Mutating a minibinder against a GyrI-like protein

The target is a protein from Lentilactobacillus containing a GyrI-like small molecule binding domain.

Target sequence: MFNWEINEPDEYSKSEHAHFVDLTTRSYITAQGYATKHTDDPEFLRLAKAAARISKTISGGPDKDIPISGFKPYVPYPVQAVWQQDEGGERFKIWIKQPLFVDEAAFQAALEKIHFVDTKSEELHFEELAEGLEAQTINHGPVKDDSCQAFQVLNKAIQEGGFKRIRENEYREVYIDSLPVTPDSLVLVRFAISLSGQPAPDMVHN

Starting binder, 80 residues: RRRRRRDRSRDRRSRLEFMRELIRNFLDRILAAAASGSPEELSKLIAQFLSVLSLFRFIVRRPDDEFEQYDREERRERRR

Computed backbone of the complex, before any changes:
Amino acid sequence: MFNWEINEPDEYSKSEHAHFVDLTTRSYITAQGYATKHTDDPEFLRLAKAAARISKTISGGPDKDIPISGFKPYVPYPVQAVWQQDEGGERFKIWIKQPLFVDEAAFQAALEKIHFVDTKSEELHFEELAEGLEAQTINHGPVKDDSCQAFQVLNKAIQEGGFKRIRENEYREVYIDSLPVTPDSLVLVRFAISLSGQPAPDMVHN
Amino acid sequence: RRRRRRDRSRDRRSRLEFMRELIRNFLDRILAAAASGSPEELSKLIAQFLSVLSLFRFIVRRPDDEFEQYDREERRERRR
Repeated sequence: MFNWEINEPDEYSKSEHAHFVDLTTRSYITAQGYATKHTDDPEFLRLAKAAARISKTISGGPDKDIPISGFKPYVPYPVQAVWQQDEGGERFKIWIKQPLFVDEAAFQAALEKIHFVDTKSEELHFEELAEGLEAQTINHGPVKDDSCQAFQVLNKAIQEGGFKRIRENEYREVYIDSLPVTPDSLVLVRFAISLSGQPAPDMVHN
Repeated sequence: RRRRRRDRSRDRRSRLEFMRELIRNFLDRILAAAASGSPEELSKLIAQFLSVLSLFRFIVRRPDDEFEQYDREERRERRR
């Protein structure tokens, strides 16, 4: 069975050293909201749980009455969140990657099967998005503030590599162990980057 | 769906051009440091270059389907 943790070790690295990825357009289940307690926030956890439930339902495939052409068995991808500072708290956007063979119809079919209690289906979306060029490293436990080891490691690697951090008001967390985040959890942290002092030719041509 | 595949193909070509410029810039800087006789700067530039080469795995590979690549590699290993 295809498993992101085993079969995509460069994208989902557990290394404490920084390295670089370039992640092209994929499909994601998404949800957005506002949080004052980061990964402990009830709204964040509610929406993450709802998005993950859709992702798991889709992963059942045709045998679970989700019609998907070219379906292959896979382990569902981890929850990710983009965090952005906002007055008194944070805005977040949840992303859950879907395999290339999953489309909007599969997403809608999964939504029709799920009876949400505390969540409206209108809060959950299927989007084509790209993470783009990023630096990544692991953080042990929850990210508390910008003095954490992961931020220090990433900032150093970006500078030394001749890159520039972009969209500096936000950053990404990938919950490769699970939610809720505990002190023993690994959290993969990503900063968006571009080449410092170089044109970004093909990120603009489209 | 057709739009997604076309967009990925353009993105890959664009990334190859980006990577080509990145390599050229690093090689120019490495040659300059070697010419100046600065071992510390040369060693630093080589380490930085090696760290950014990890991007090649994301650019030179073109998995239109990660699962097809997984299946091919699994079959190849079973034949051995």

The site mixes hydrophobic patches with acidic residues. The binder's first two helices meet a target strand running from Phe20 to Leu23, while its third lies against the target's N-terminus, Tyr74, Pro99 and Phe101. All structures and binding outcomes here come from computation, not measurement. Each step mutates the best design so far and is compared with it.

Step 1 changes aspartate 11 to asparagine and tyrosine 70 to methionine. The variant ranks lower for predicted binding. Binder Asp11 has no steady contact, whereas Tyr70, in helix 3, rests against the target's Met1, Phe2 and Asn7. Losing that ring may matter, but the variant has no reliable pose to inspect.

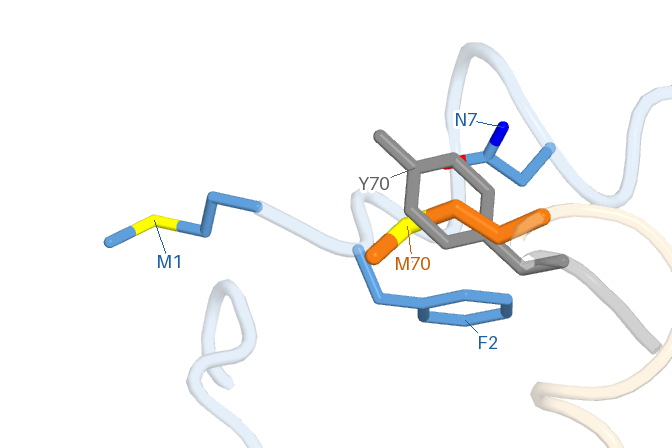
Tyrosine 70 to methionine near target Met1, Phe2 and Asn7, with the old side chain gray, the new one orange and the target blue. Here and below, any dashes link polar atoms that lie close in one sampled model; only those that persist from model to model count as bonds in the text.

Step 2 changes aspartate 64 to tyrosine and phenylalanine 67 to tyrosine. What this does is reduce predicted binding. Binder Asp64, in a loop, only grazes target Leu100, while Phe67 sits among the target's Phe2, Lys72, Tyr74, Pro99 and Phe101. A hydroxyl could suit this largely nonpolar pocket poorly, though the new pose is too uncertain to tell.

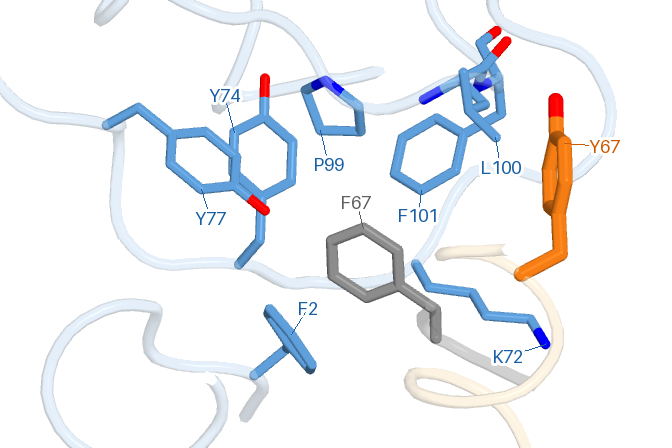
Phenylalanine 67 to tyrosine among target Phe2, Tyr74, Pro99 and Phe101.

Step 3 changes alanine 47 to lysine and glutamate 66 to proline. The modelled complex becomes far more stable, and both mutations are kept. Binder Glu66 paired with target Arg26 but lay near the like charge of target Glu8. Pro66 packs against the target's Phe2 and Glu8, plausibly removing repulsion and steadying the start of helix 3. The new Lys47 only brushes target Glu160. The pose also shifts, bringing binder Gln48 onto target Gly161 and Gly162, so the gain may have several sources.

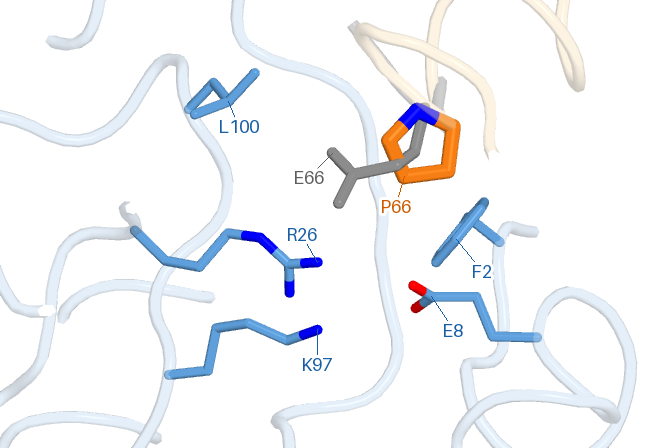
Glutamate 66 to proline beside target Phe2, Glu8 and Arg26.

Step 4 changes arginine 15 to tyrosine and arginine 61 to leucine. Applied to this binder, the pair is predicted to be highly detrimental. The arginines, in helices 1 and 2, formed salt bridges with the target's Asp22 and Asp10, respectively. Neither replacement carries a charge, and no dependable pose emerges.

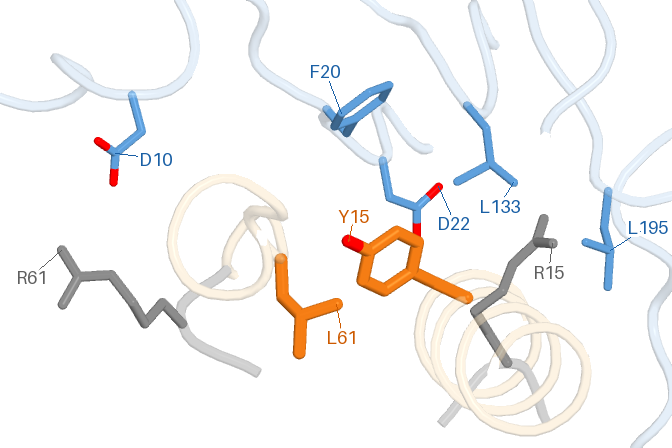
Arginine 15 to tyrosine and arginine 61 to leucine, with target Asp10 and Asp22.

Step 5 combines arginine 15 to tyrosine with aspartate 65 to methionine. The variant ranks far lower for predicted binding. The binder's loop residue Asp65 lay against target Leu100, and again the new pose is unresolved. The mutation shared with step 4 suggests that pairing with target Asp22 matters, without isolating it.

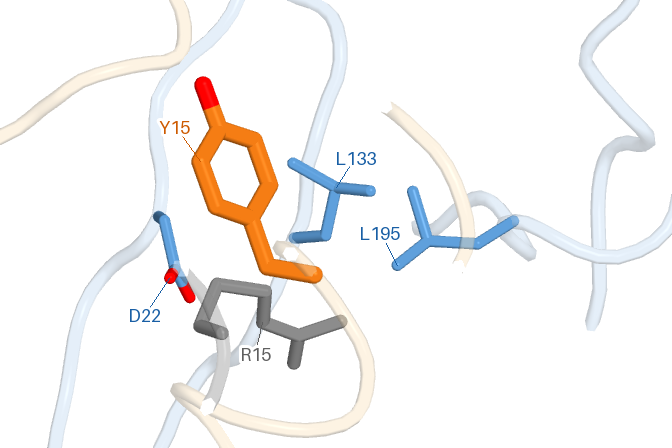
Arginine 15 to tyrosine near target Asp22, Leu133 and Leu195.

Step 6 changes aspartate 28 to valine and phenylalanine 58 to tyrosine. This leaves predicted binding about as it was, so neither is kept. Binder position 28 makes no steady contact either way. In helix 2, Tyr58 still covers the target's Asp10, Val21 and Asp22, though no longer Leu23. Either ring appears acceptable here.

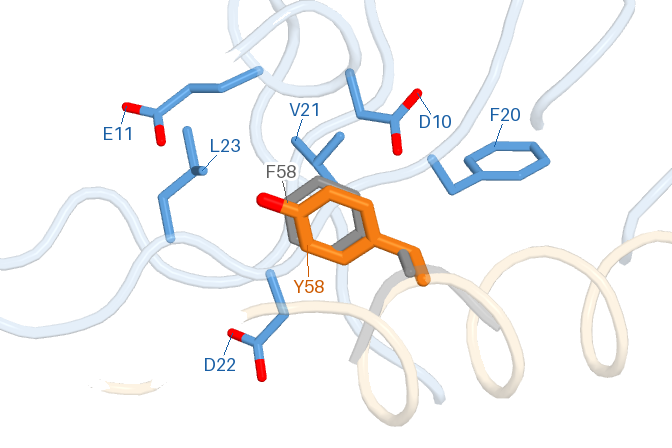
Phenylalanine 58 to tyrosine with target Asp10, Val21, Asp22 and Leu23.

Step 7 changes aspartate 28 to arginine and tyrosine 70 to tryptophan. The modelled complex is about equally stable, and neither is retained. Binder position 28 remains out of steady contact. Trp70 keeps the packing against target Met1 and Phe2, but gives up tyrosine's contact with Asn7 and hydrogen bond to the Met1 backbone. Aromatic coverage may matter more than that bond.

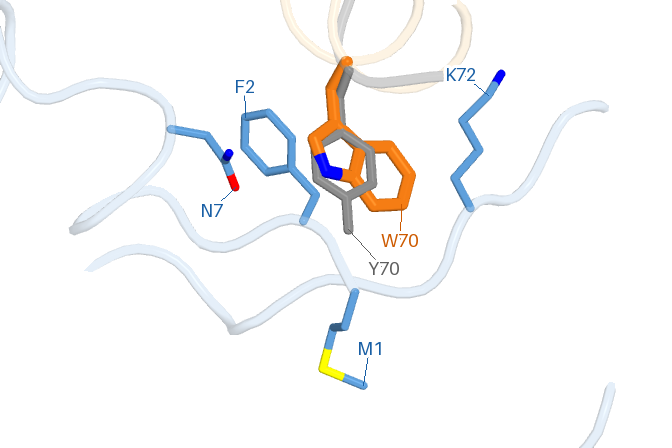
Tyrosine 70 to tryptophan beside target Met1, Phe2 and Asn7.

Step 8 changes methionine 19 to valine and phenylalanine 67 to methionine. Together they are predicted to be very harmful to binding. Binder position 19 loses a faint contact with target Leu195. Met67 stays in its pocket, trading target Lys72 for Tyr77, while binder Ser51 leaves target Phe20 and Phe163. Methionine's flexibility could be costly, or valine, a poor helix former, could disturb helix 1.

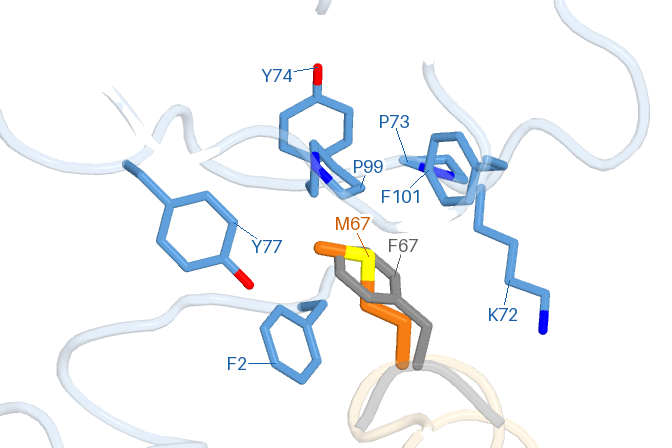
Phenylalanine 67 to methionine among target Phe2, Lys72, Tyr74, Tyr77 and Phe101.

Step 9 changes arginine 29 to alanine and arginine 61 to histidine. The variant ranks about equally for predicted binding and is set aside. The binder loses a glancing contact between Arg29 and target Pro199, along with Arg61's salt bridge to target Asp10. That bridge therefore looks dispensable, which points further toward position 15 in step 4.

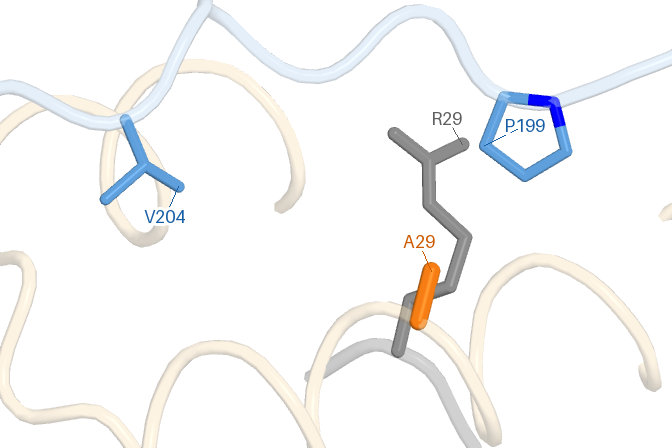
Arginine 29 to alanine near target Pro199 and Val204.

Step 10 changes arginine 4 to lysine and arginine 61 to isoleucine. The effect is a sharp drop in predicted binding. Binder Arg4 formed a salt bridge with target Glu128, which lysine hardly reaches, and Ile61 has no steady contact. The pose shifts and separates binder Arg15 from its salt bridge with target Asp22. This wider rearrangement may explain more than either local loss.

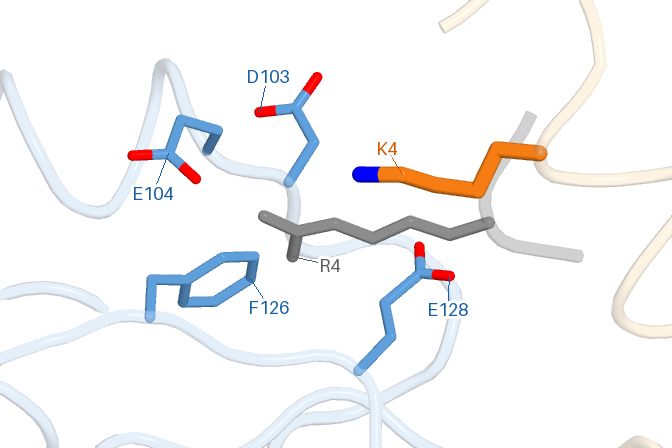
Arginine 4 to lysine near target Asp103 and Glu128, with the old binder laid onto the new pose.

Step 11 changes arginine 61 to lysine and proline 66 to glycine. The complex is predicted to be far less stable. No trustworthy pose results, but lysine preserves the charge that faced target Asp10, and histidine was tolerated there. Glycine is the likelier cause, since it loosens the backbone and removes the ring that met target Phe2 and Glu8.

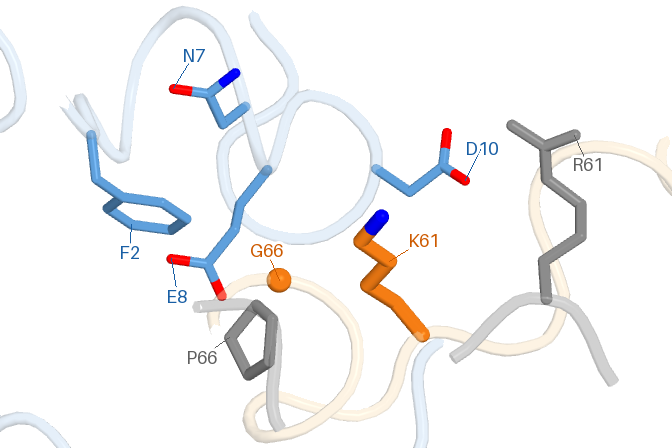
Arginine 61 to lysine and proline 66 to glycine near target Phe2, Glu8 and Asp10, with the variant laid onto the earlier pose.

Step 12 changes aspartate 28 to threonine and valine 52 to asparagine. The pair is predicted to be strongly detrimental. Binder Val52, in helix 2, packed against target Phe163, whereas Asn52 meets target Leu195 in a shifted pose. Position 28 still makes no steady contact and has tolerated other changes, so a polar amide on this hydrophobic face is the probable cause.

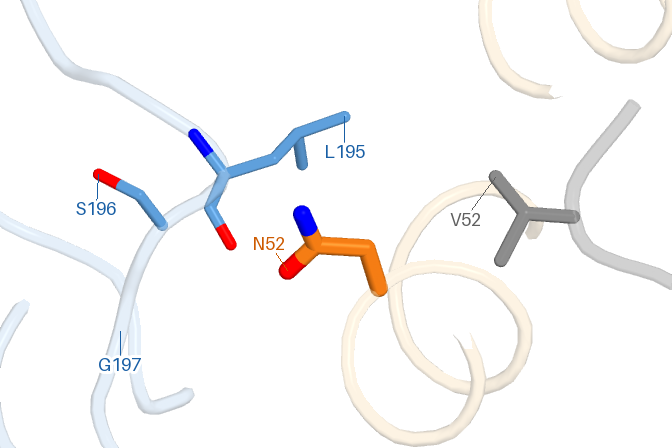
Valine 52 to asparagine near target Leu195, Ser196 and Gly197, with the old binder laid onto the new pose.

Step 13 changes arginine 8 to isoleucine and phenylalanine 67 to isoleucine. The variant ranks higher for predicted binding, and both are carried forward. In helix 1, Arg8 only skimmed target Thr25 and Leu100, while Ile8 packs against target Arg26 and Leu100. Removing a positive charge near that arginine may help too. Binder Ile67 retains phenylalanine's partners, so its pocket does not seem to require a ring. The two contributions cannot be separated.

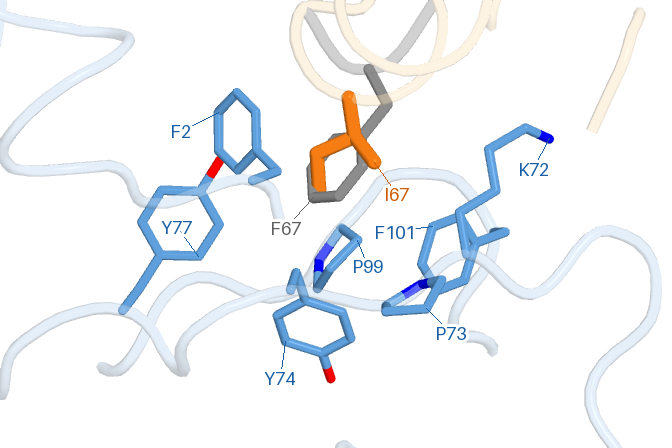
Phenylalanine 67 to isoleucine among target Phe2, Lys72, Tyr74, Pro99 and Phe101.

Step 14 changes phenylalanine 58 to methionine and glutamate 68 to valine. This greatly reduces predicted binding. Binder Phe58 spanned the target's Asp10, Glu11 and Val21 through Leu23, but Met58 holds only Val21. Binder Arg62 also loses its salt bridge to target Glu11. Position 68 is marginal before and after, so the missing ring is the more plausible explanation.

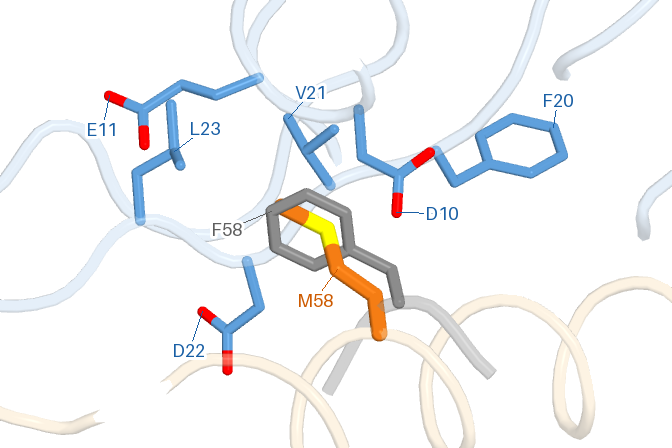
Phenylalanine 58 to methionine with target Asp10, Glu11, Val21, Asp22 and Leu23.

Step 15 changes arginine 5 to leucine and aspartate 64 to leucine. Modelled stability is about the same, and neither is kept. Both positions were barely in contact. Now binder Leu5 packs against target Leu100, and Leu64's backbone hydrogen bonds to target Arg26. Losses elsewhere, including binder Ile8 against target Arg26, may cancel these gains.

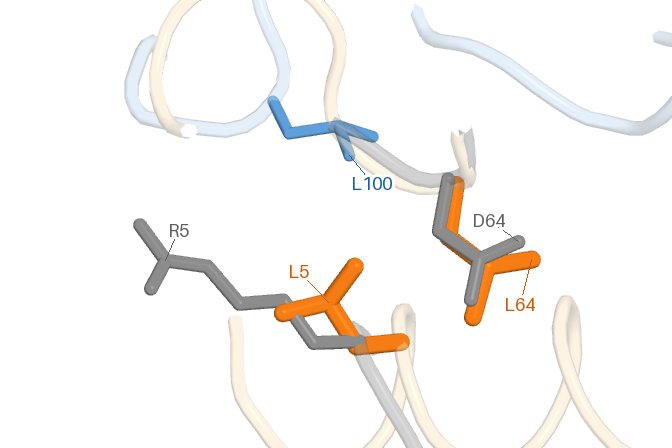
Aspartate 64 to leucine and arginine 5 to leucine around target Leu100.

Step 16 changes arginine 4 to leucine and serine 51 to alanine. The pair is predicted to be beneficial, and both are kept. Binder Arg4 had hydrogen bonds to target Ser27 and the Leu100 backbone, plus its bridge to Glu128. Leu4 instead packs against target Thr25, Leu100 and Glu128, and binder Arg3 pairs with that glutamate. Binder Ala51 keeps serine's contacts with target Phe20 and Phe163, probably suiting both the rings and its own helix better. Either mutation could supply the gain.

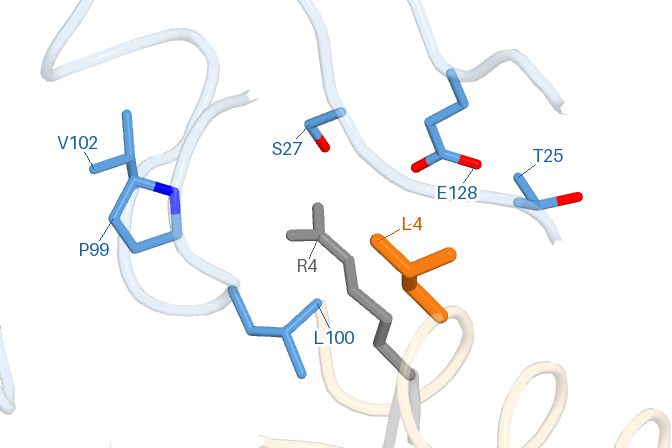
Arginine 4 to leucine beside target Thr25, Ser27, Leu100 and Glu128.

The best design overall combines the mutations from steps 3, 13 and 16. It has a confidently modelled interface and is predicted to bind far better than the start.

Final sequence: RRRLRRDISRDRRSRLEFMRELIRNFLDRILAAAASGSPEELSKLIKQFLAVLSLFRFIVRRPDDPIEQYDREERRERRR

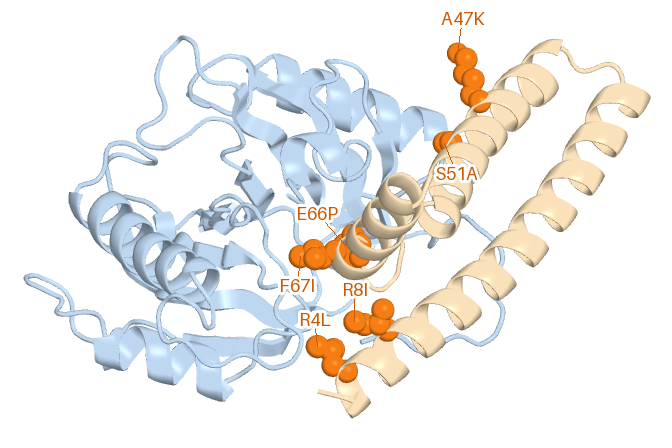
The final complex, with the target pale blue, the binder pale orange and side chains that differ from the start as orange spheres.

For this target, the predictions favor hydrophobic packing supported by selected charges. In helix 1, they favor aliphatic side chains at binder positions 4 and 8 around target Leu100, and arginine at 15 opposite target Asp22. In helix 2, they favor small nonpolar residues at 51 and 52 by target Phe163, and an aromatic ring at 58 over the target strand. Helix 3 does best with proline at 66, isoleucine at 67 and an aromatic residue at 70, all against target Phe2.

The predictions discourage tyrosine at binder position 15, asparagine at 52, glycine at 66, tyrosine at 67 and methionine at 58, 67 or 70, while extra hydrophobic residues at 5 and 64 bring no net gain. Because every mutation came with a partner, these preferences remain inferences.